User: The target is a YCII-related domain-containing protein from Actinomycetes.

Target sequence: MFAVELAFAPAPERLAARPAHRETLARLHADGHLAAAGPWADDTGALLLFTVDRARLDEILHEDPYYYRTPGVAVRSVREWTPVVGPAPISPAPPPGAGVPSPPTPR

Starting minibinder: NKKEKKISEELIKEIFEMYYKLAKKIAKKKGLSFKKAEKAREKIRKRLLKLRKKLDNRKVAEALFDASKKIFSLAGLKFPRSKSKFVEIVLKAN

Predicted starting complex, target first:
């Protein structure tokens, strides 16, 4: 899994781009490529938890204009991590259709 | 594209607050008083939310422009966006 951390600065362009970005996140979640995504409680940034490999992650981050081409958004870090506990991962079988009893709802 | 959904109260508040904070930051940098804008903030915001109930999305975006520009004017500042660009940003954010 990869954890992607975003930092936000005040830019109206981020708000203009946000609906399309959230539609993309919803599709990625439905396809089993994104376990969770959401802003920090203070809205200074966001955390995204991807279930794809690094090559696919790089494609996703470049295809969506939100990450590198949207004023007010900066990618602070991209880090691989292995959950020991937490939300059930997408099963070792390739998504979609990997069974988790209660998939997370995007926010 | 046709008009989709009504602009939410949350979006109006978010955009208004972004420009309010921008005006406050610029006023501070220029050594200008922000007291008139600060006192007017809630009255202007409440009027926007009332207008939302009565107006279509484009007219709400125009009212949001007028409100944001008023905050800048009360601080002695020129608004940094044209009306057409501002309305485009609001409608895209919806």
């Amino acid at each position: 899994m990869f954890a992607v951390e975003l930092a936000f600065a005040p830019a109206p362009e981020r708000l203009a781009a946000r609906p399309a970005h959230r539609e993309t996140l919803a599709r990625l979640h439905a396809d089993g490529h994104l376990a969770a995504a959401g802003p920090w409680a203070d809205d200074t940034g966001a955390l995204l938890l991807f279930t794809v490999d690094r090559a696919r992650l790089d494609e996703i981050l470049h295809e969506d204009p939100y990450y590198y081409r949207t004023p007010g958004v900066a990618v602070r870090s991209v880090r691989e991590w292995t959950p020991v506990v937490g939300p059930a991962p997408i099963s070792p079988a390739p998504p979609p259709g990997a069974g988790v009893p209660s998939p997370p709802t995007p926010r | 594209n046709k008009k989709e959904k009504k602009i939410s109260e949350e979006l109006i508040k978010e955009i208004f607050e972004m420009y309010y904070k921008l005006a406050k930051k610029i006023a501070k940098k220029k050594g200008l008083s922000f007291k008139k804008a600060e006192k007017a903030r809630e009255k202007i915001r409440k009027r926007l939310l009332k207008l939302r109930k009565k107006l279509d999305n484009r007219k709400v975006a125009e009212a949001l422009f007028d409100a944001s520009k008023k905050i800048f004017s009360l601080a002695g500042l020129k608004f940094p966006r044209s009306k057409s660009k501002f309305v485009e940003i609001v409608l895209k954010a919806n």

Advisor: All structures and outcomes here are model predictions, untested by experiment.

User: What does p.Glu14Asp/p.Met18Phe/p.Tyr19Leu/p.Arg81Met do to the binder?

Advisor: The original residues have no assignable contacts, since the starting design has no reliable placement on the target. Predicted binding is weaker. The variant's position is also uncertain, so contacts offer no explanation. The start remains the template.

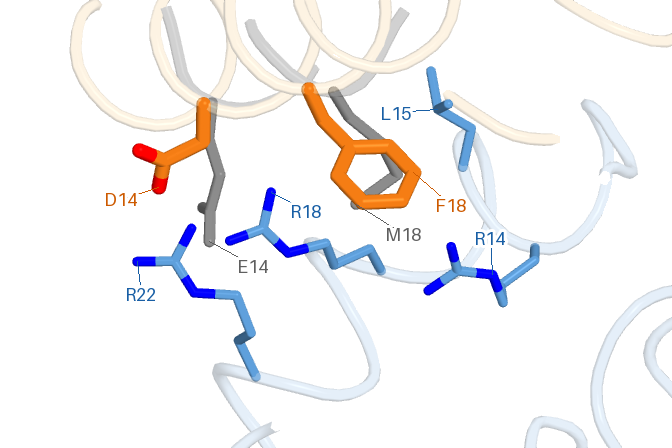
Binder p.Met18Phe/p.Glu14Asp near target Arg14, Leu15, Arg18 and Arg22, with old side chains gray, new ones orange and target residues blue. In every panel, a dashed line is a polar contact in that particular model; only those that persist from model to model count as bonds in the text.

User: And p.Glu14Asn/p.Met18Glu/p.Lys92Met/p.Ala93Asn?

Advisor: These sites in helices 1 and 4 likewise have no known partners. Computed binding goes down, and still no dependable complex emerges. The template stays.

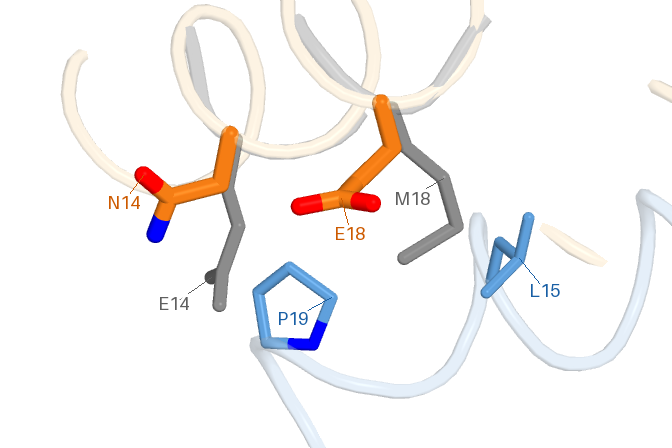
Binder p.Met18Glu/p.Glu14Asn near target Leu15 and Pro19.

User: What about p.Glu14Asp/p.Lys85Glu?

Advisor: Neither old residue, in helices 1 and 4 respectively, has defined contacts. Predicted binding is much stronger, and this becomes the template. The binder now docks, with Asp14 forming a salt bridge to target Arg18, while Glu85 has no lasting partner. That charge pair plausibly anchors helix 1, though neither replacement is isolated, and Asp14 did not suffice in the first step.

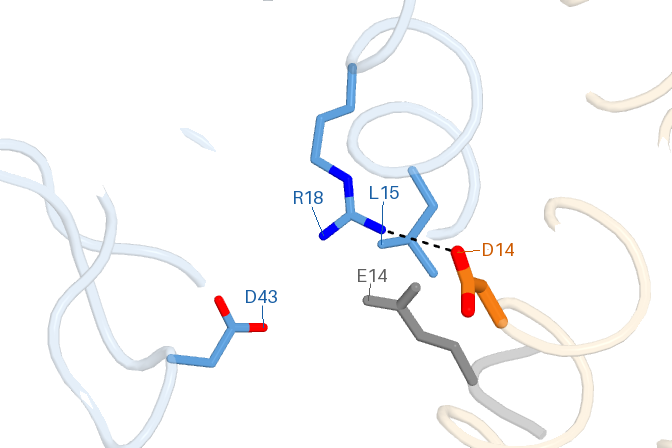
Binder p.Glu14Asp with target Leu15, Arg18 and Asp43.

User: How does p.Leu22Gln/p.Lys53Glu/p.Ser73Glu fare?

Advisor: Leu22 in helix 1 rests against target Pro10; Lys53 and Ser73, in helices 2 and 3, make no consistent contact. The step is expected to hurt badly and is dropped. Docking becomes uncertain, and the contacts cannot say which replacement is responsible.

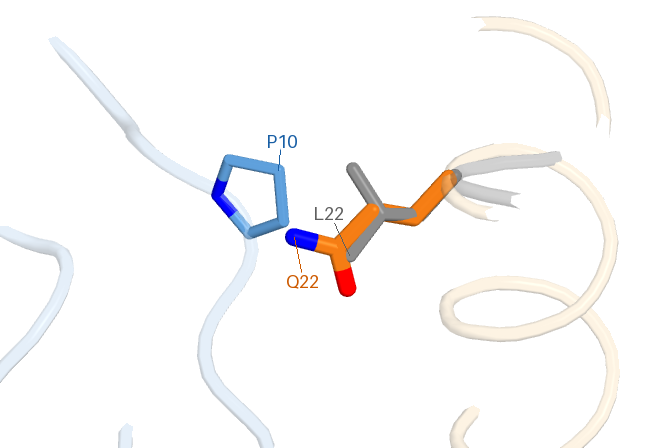
Binder p.Leu22Gln, overlaid on the template's pose, near target Pro10.

User: What happens with p.Asp14Tyr/p.Leu22Ile?

Advisor: Asp14 pairs with target Arg18, and Leu22 touches target Pro10. Computed binding falls sharply, so the template is unchanged. No reliable placement remains, perhaps because neutral tyrosine cannot form the salt bridge.

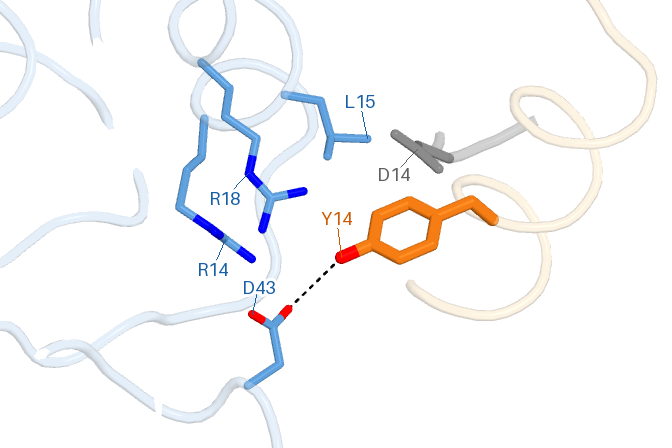
Binder p.Asp14Tyr with target Arg14, Leu15, Arg18 and Asp43.

User: And p.Asp14Leu/p.Met18Val/p.Tyr19Arg?

Advisor: Besides Asp14's bridge, this involves Met18, which lies across target Pro10, Ala11, Pro12 and Leu15, and Tyr19, which meets target Pro12. The combination is computed to be very unfavorable and is discarded. The complex is no longer well defined. Losing the acid, shortening methionine and putting a charge beside a nonpolar patch could each contribute.

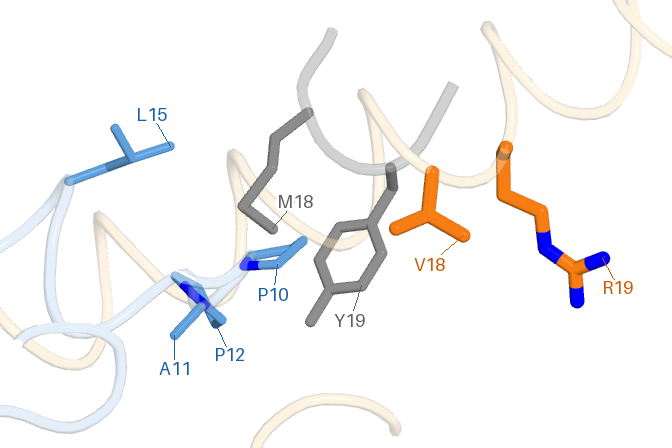
Binder p.Met18Val/p.Tyr19Arg, overlaid on the template's pose, near target Pro10, Ala11, Pro12 and Leu15.

User: What does p.Ile12Leu/p.Asp14Ala do?

Advisor: Ile12 in helix 1 has no regular target partner, while Asp14 holds target Arg18. Predicted binding is far weaker, and the template stands. Docking is again unreliable. Since the other replacement is conservative, the missing carboxylate is the likelier cause.

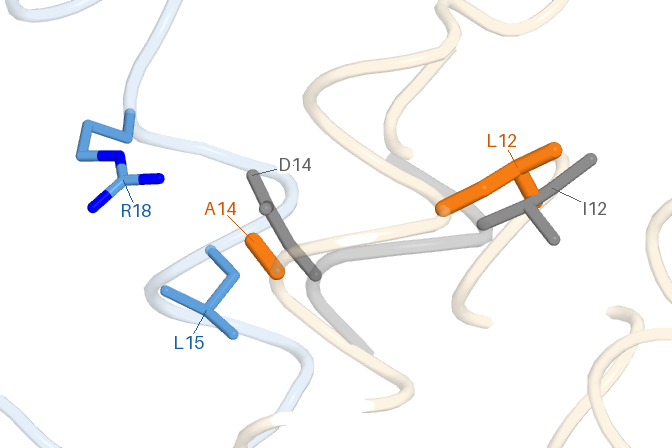
Binder p.Asp14Ala/p.Ile12Leu with target Leu15 and Arg18.

User: How about p.Ile15Leu/p.Met18Tyr/p.Leu22Lys?

Advisor: Along helix 1, Ile15 touches target Pro12 and Leu15, Met18 covers those plus Pro10 and Ala11, and Leu22 meets Pro10. This is expected to hurt and is not kept. Binder Leu15 retains only target Pro12, Tyr18 only target Pro12 and Leu15, and Lys22 nothing steady. Binder Leu11 and Ile89 also lose packing. New salt bridges, from binder Lys5 and Glu10 to target Glu23 and Arg22 respectively, apparently cannot make up for the poorer nonpolar fit.

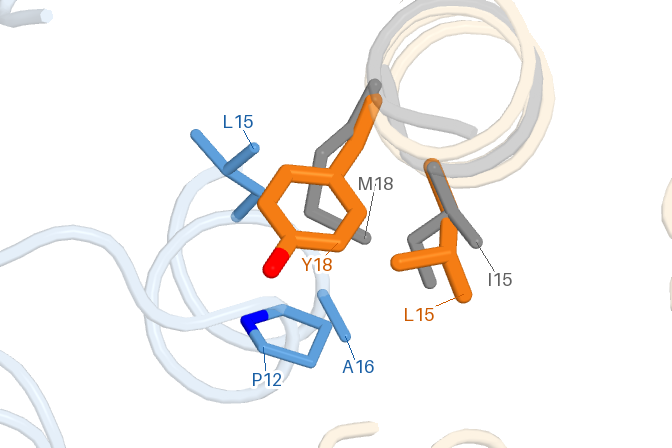
Binder p.Met18Tyr/p.Ile15Leu near target Pro12, Leu15 and Ala16.

User: What about p.Asp14Glu/p.Ile26Glu/p.Arg41Lys?

Advisor: Of these, only Asp14 engages the target, at Arg18. Computed binding goes down, leaving the template in place. Glu14 keeps the bridge and touches target Leu15, while the other two stay uninvolved. The binder shifts, however: its Lys92 and Ala93 gain contacts while its Leu11 and Ile15 lose some. The longer acid may hold helix 1 in a less suitable position.

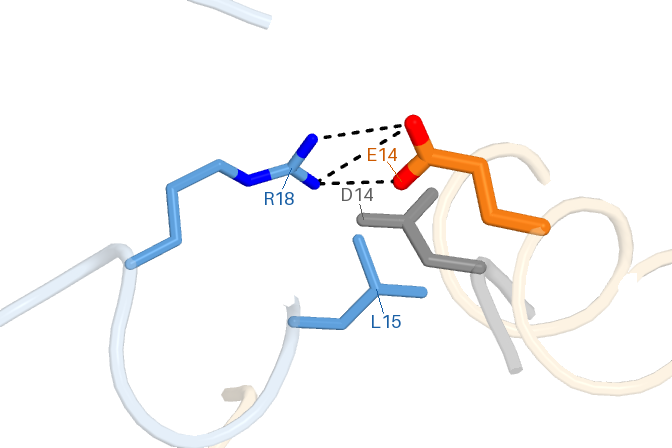
Binder p.Asp14Glu with target Leu15 and Arg18.

User: And p.Leu22Gln/p.Lys70Glu/p.Phe86Leu?

Advisor: Leu22 contacts target Pro10; Lys70 in helix 3 and Phe86 in helix 4 have no stable partners. The step is computed to be strongly favorable and gives the new template. Leu86 now packs against target Pro12, as does binder Arg81. Gln22 only grazes target Pro10, and Glu70 makes no steady contact. Leucine may fit the proline ring better than bulky phenylalanine, though its effect is not isolated. Gln22 also appeared in the fourth step, so its company seems to matter.

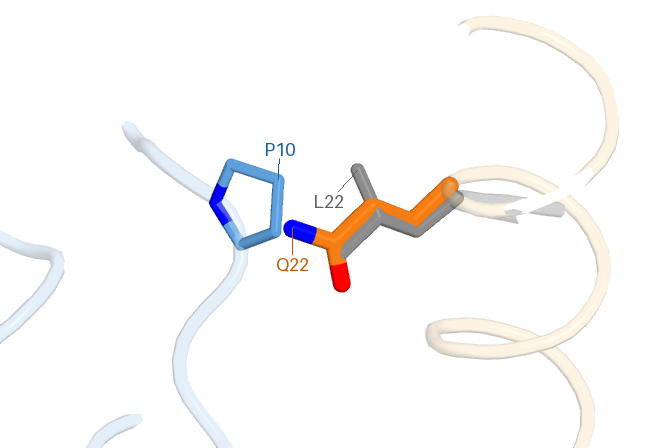
Binder p.Leu22Gln beside target Pro10.

User: What follows from p.Asp14Gly/p.Met18Tyr/p.Arg81Glu/p.Ile89Leu?

Advisor: Asp14 bridges to target Arg18, and Met18 covers the patch around target Pro12. Arg81, in a loop, and Ile89, in helix 4, both touch that proline and target Glu13, Arg81 through a salt bridge. Predicted binding drops steeply, and the variant is set aside. It has no dependable placement, plausibly because both bridges are removed and Glu81 would repel target Glu13.

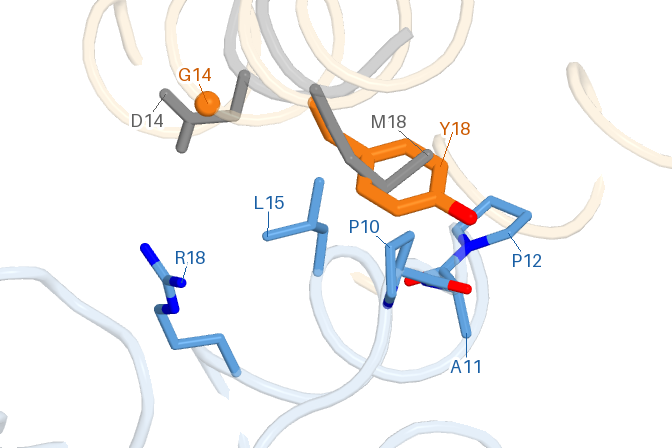
Binder p.Met18Tyr/p.Asp14Gly with target Pro10, Ala11, Pro12, Leu15 and Arg18.

User: What about p.Arg81Pro/p.Ile89Val?

Advisor: Both old residues contact target Pro12 and Glu13. The pair is expected to hurt considerably, so the template stays. Val89 preserves its contacts, but Pro81 has none that persist, and binder Tyr19 loses target Pro12. This points toward arginine's lost charge and reach, or a loop distorted by proline.

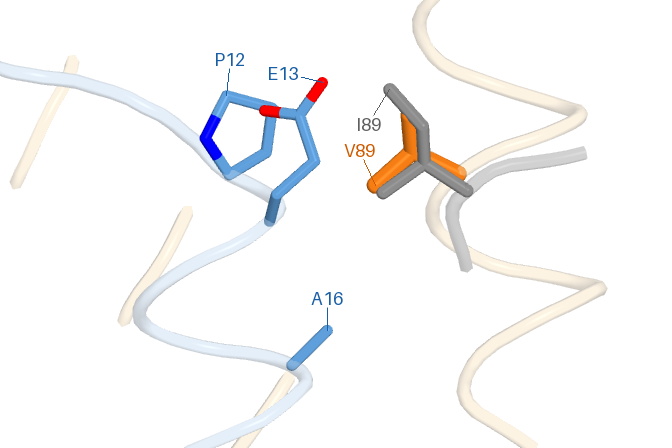
Binder p.Ile89Val with target Pro12, Glu13 and Ala16.

User: And p.Tyr19Met/p.Arg81His/p.Ile89Val?

Advisor: All three old residues surround target Pro12, with Arg81 and Ile89 also reaching target Glu13. Computed binding is much lower, and nothing carries forward. The docking is uncertain. Histidine, shorter and mostly neutral, is probably a poor partner for the glutamate, and the other replacements may loosen the packing.

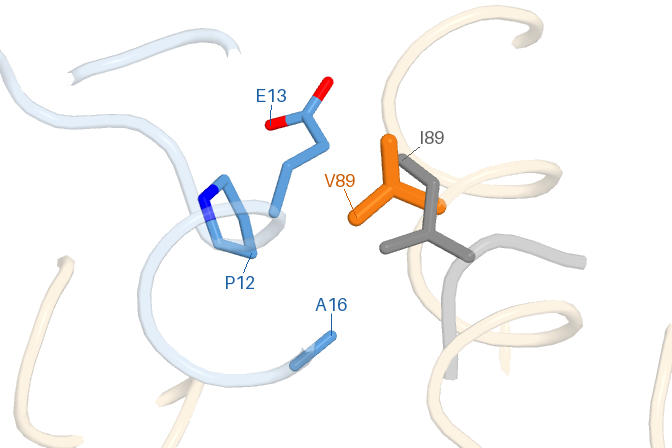
Binder p.Ile89Val near target Pro12, Glu13 and Ala16.

User: How does p.Glu9Lys/p.Leu11Val/p.Arg52Tyr/p.Val90Ile do?

Advisor: Leu11 in helix 1 sits on target Leu15 and Ala16; the others lack consistent contacts. Predicted binding is stronger, making this the template. Val11 keeps both partners and adds target Pro19, Ile90 brushes target Ala16, and Lys9 and Tyr52 remain uninvolved. Binder Asp14 gains packing on target Leu15, while Arg81 leaves target Pro12 but keeps its bridge. Compact valine may let the helices sit closer, though the credit cannot be divided.

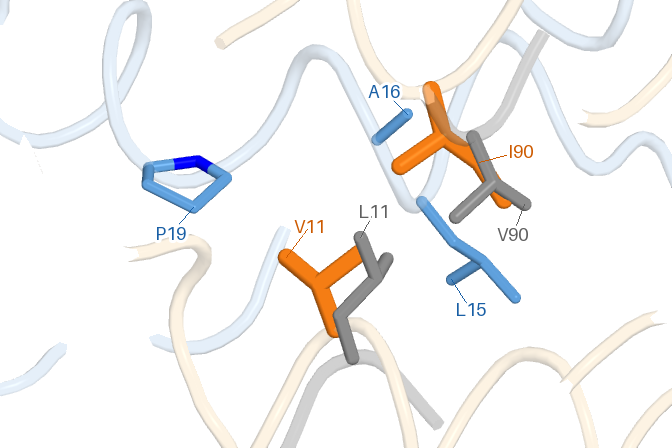
Binder p.Leu11Val/p.Val90Ile with target Leu15, Ala16 and Pro19.

User: What about p.Arg81Leu/p.Ile89His/p.Ile90His/p.Ala93Trp?

Advisor: Arg81 pairs with target Glu13, and Ile89 touches target Pro12 and Glu13. Ala93 rests on target Ala16, which Ile90 just reaches. The set is computed to be highly unfavorable and is dropped. No reliable complex remains. Likely reasons include the lost bridge, polar histidines replacing nonpolar packing, and tryptophan crowding a space suited to alanine.

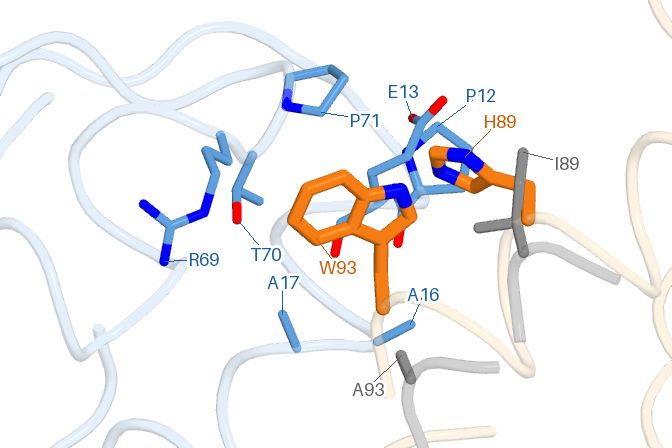
Binder p.Ile89His/p.Ala93Trp, overlaid on the template's pose, near target Pro12, Glu13, Ala16 and Ala17.

User: And p.Asp14Phe/p.Met18Tyr?

Advisor: Asp14 contacts target Leu15 and Arg18, and Met18 spans target Pro10, Ala11, Pro12 and Leu15. Predicted binding weakens greatly, and the template holds. Placement becomes uncertain, probably because phenylalanine cannot pair with arginine's charge and rigid tyrosine follows the surface less well than flexible methionine.

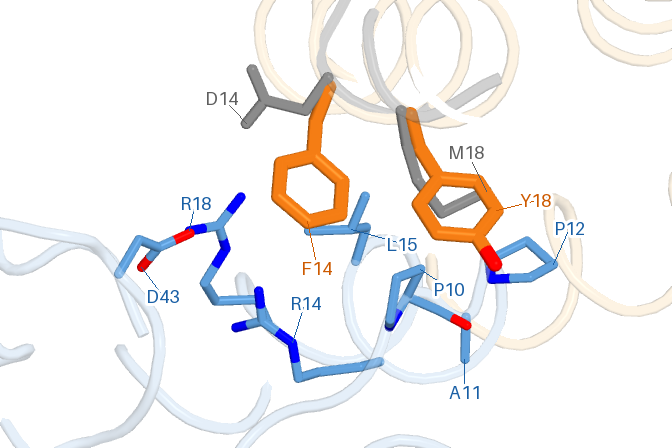
Binder p.Met18Tyr/p.Asp14Phe, overlaid on the template's pose, near target Pro10, Ala11, Pro12, Leu15 and Arg18.

User: Which design is best overall?

Advisor: The template from the fourteenth step, which docks confidently and has far stronger predicted binding than the start. It carries p.Glu9Lys/p.Leu11Val/p.Glu14Asp/p.Leu22Gln/p.Arg52Tyr/p.Lys70Glu/p.Lys85Glu/p.Phe86Leu/p.Val90Ile.

Final sequence: NKKEKKISKEVIKDIFEMYYKQAKKIAKKKGLSFKKAEKAREKIRKRLLKLYKKLDNRKVAEALFDASKEIFSLAGLKFPRSKSELVEIILKAN

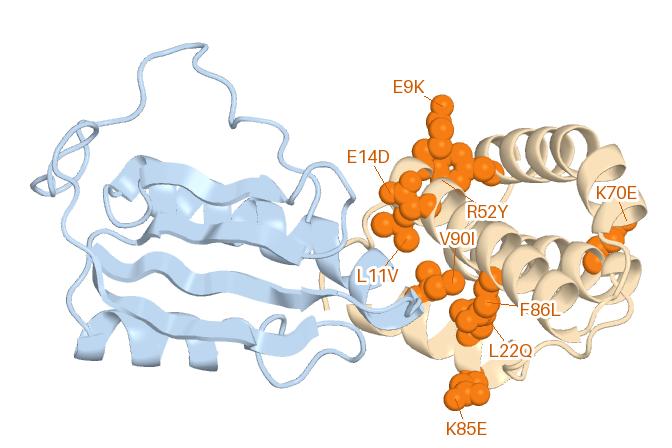
The final complex, with the target pale blue, the binder pale orange and side chains that differ from the start as orange spheres.

User: What does this target want from a binder?

Advisor: The predictions favor nonpolar packing flanked by complementary charges. Binder Ile15, Met18, Tyr19, Leu86 and Ile89 enclose target Pro12, with flexible Met18 extending to target Pro10, Ala11 and Leu15. Small side chains, binder Val11 and Ala93, suit the helical surface around target Ala16.

The favored charges are a short acid at binder position 14 for target Arg18 and arginine at 81 for target Glu13; binder Lys5 adds a bridge to target Glu23.

The predictions argue against removing the charges at 14 or 81, replacing Met18, or putting bulky or polar residues at 89 and 93. Because replacements always come in groups, these preferences remain inferences.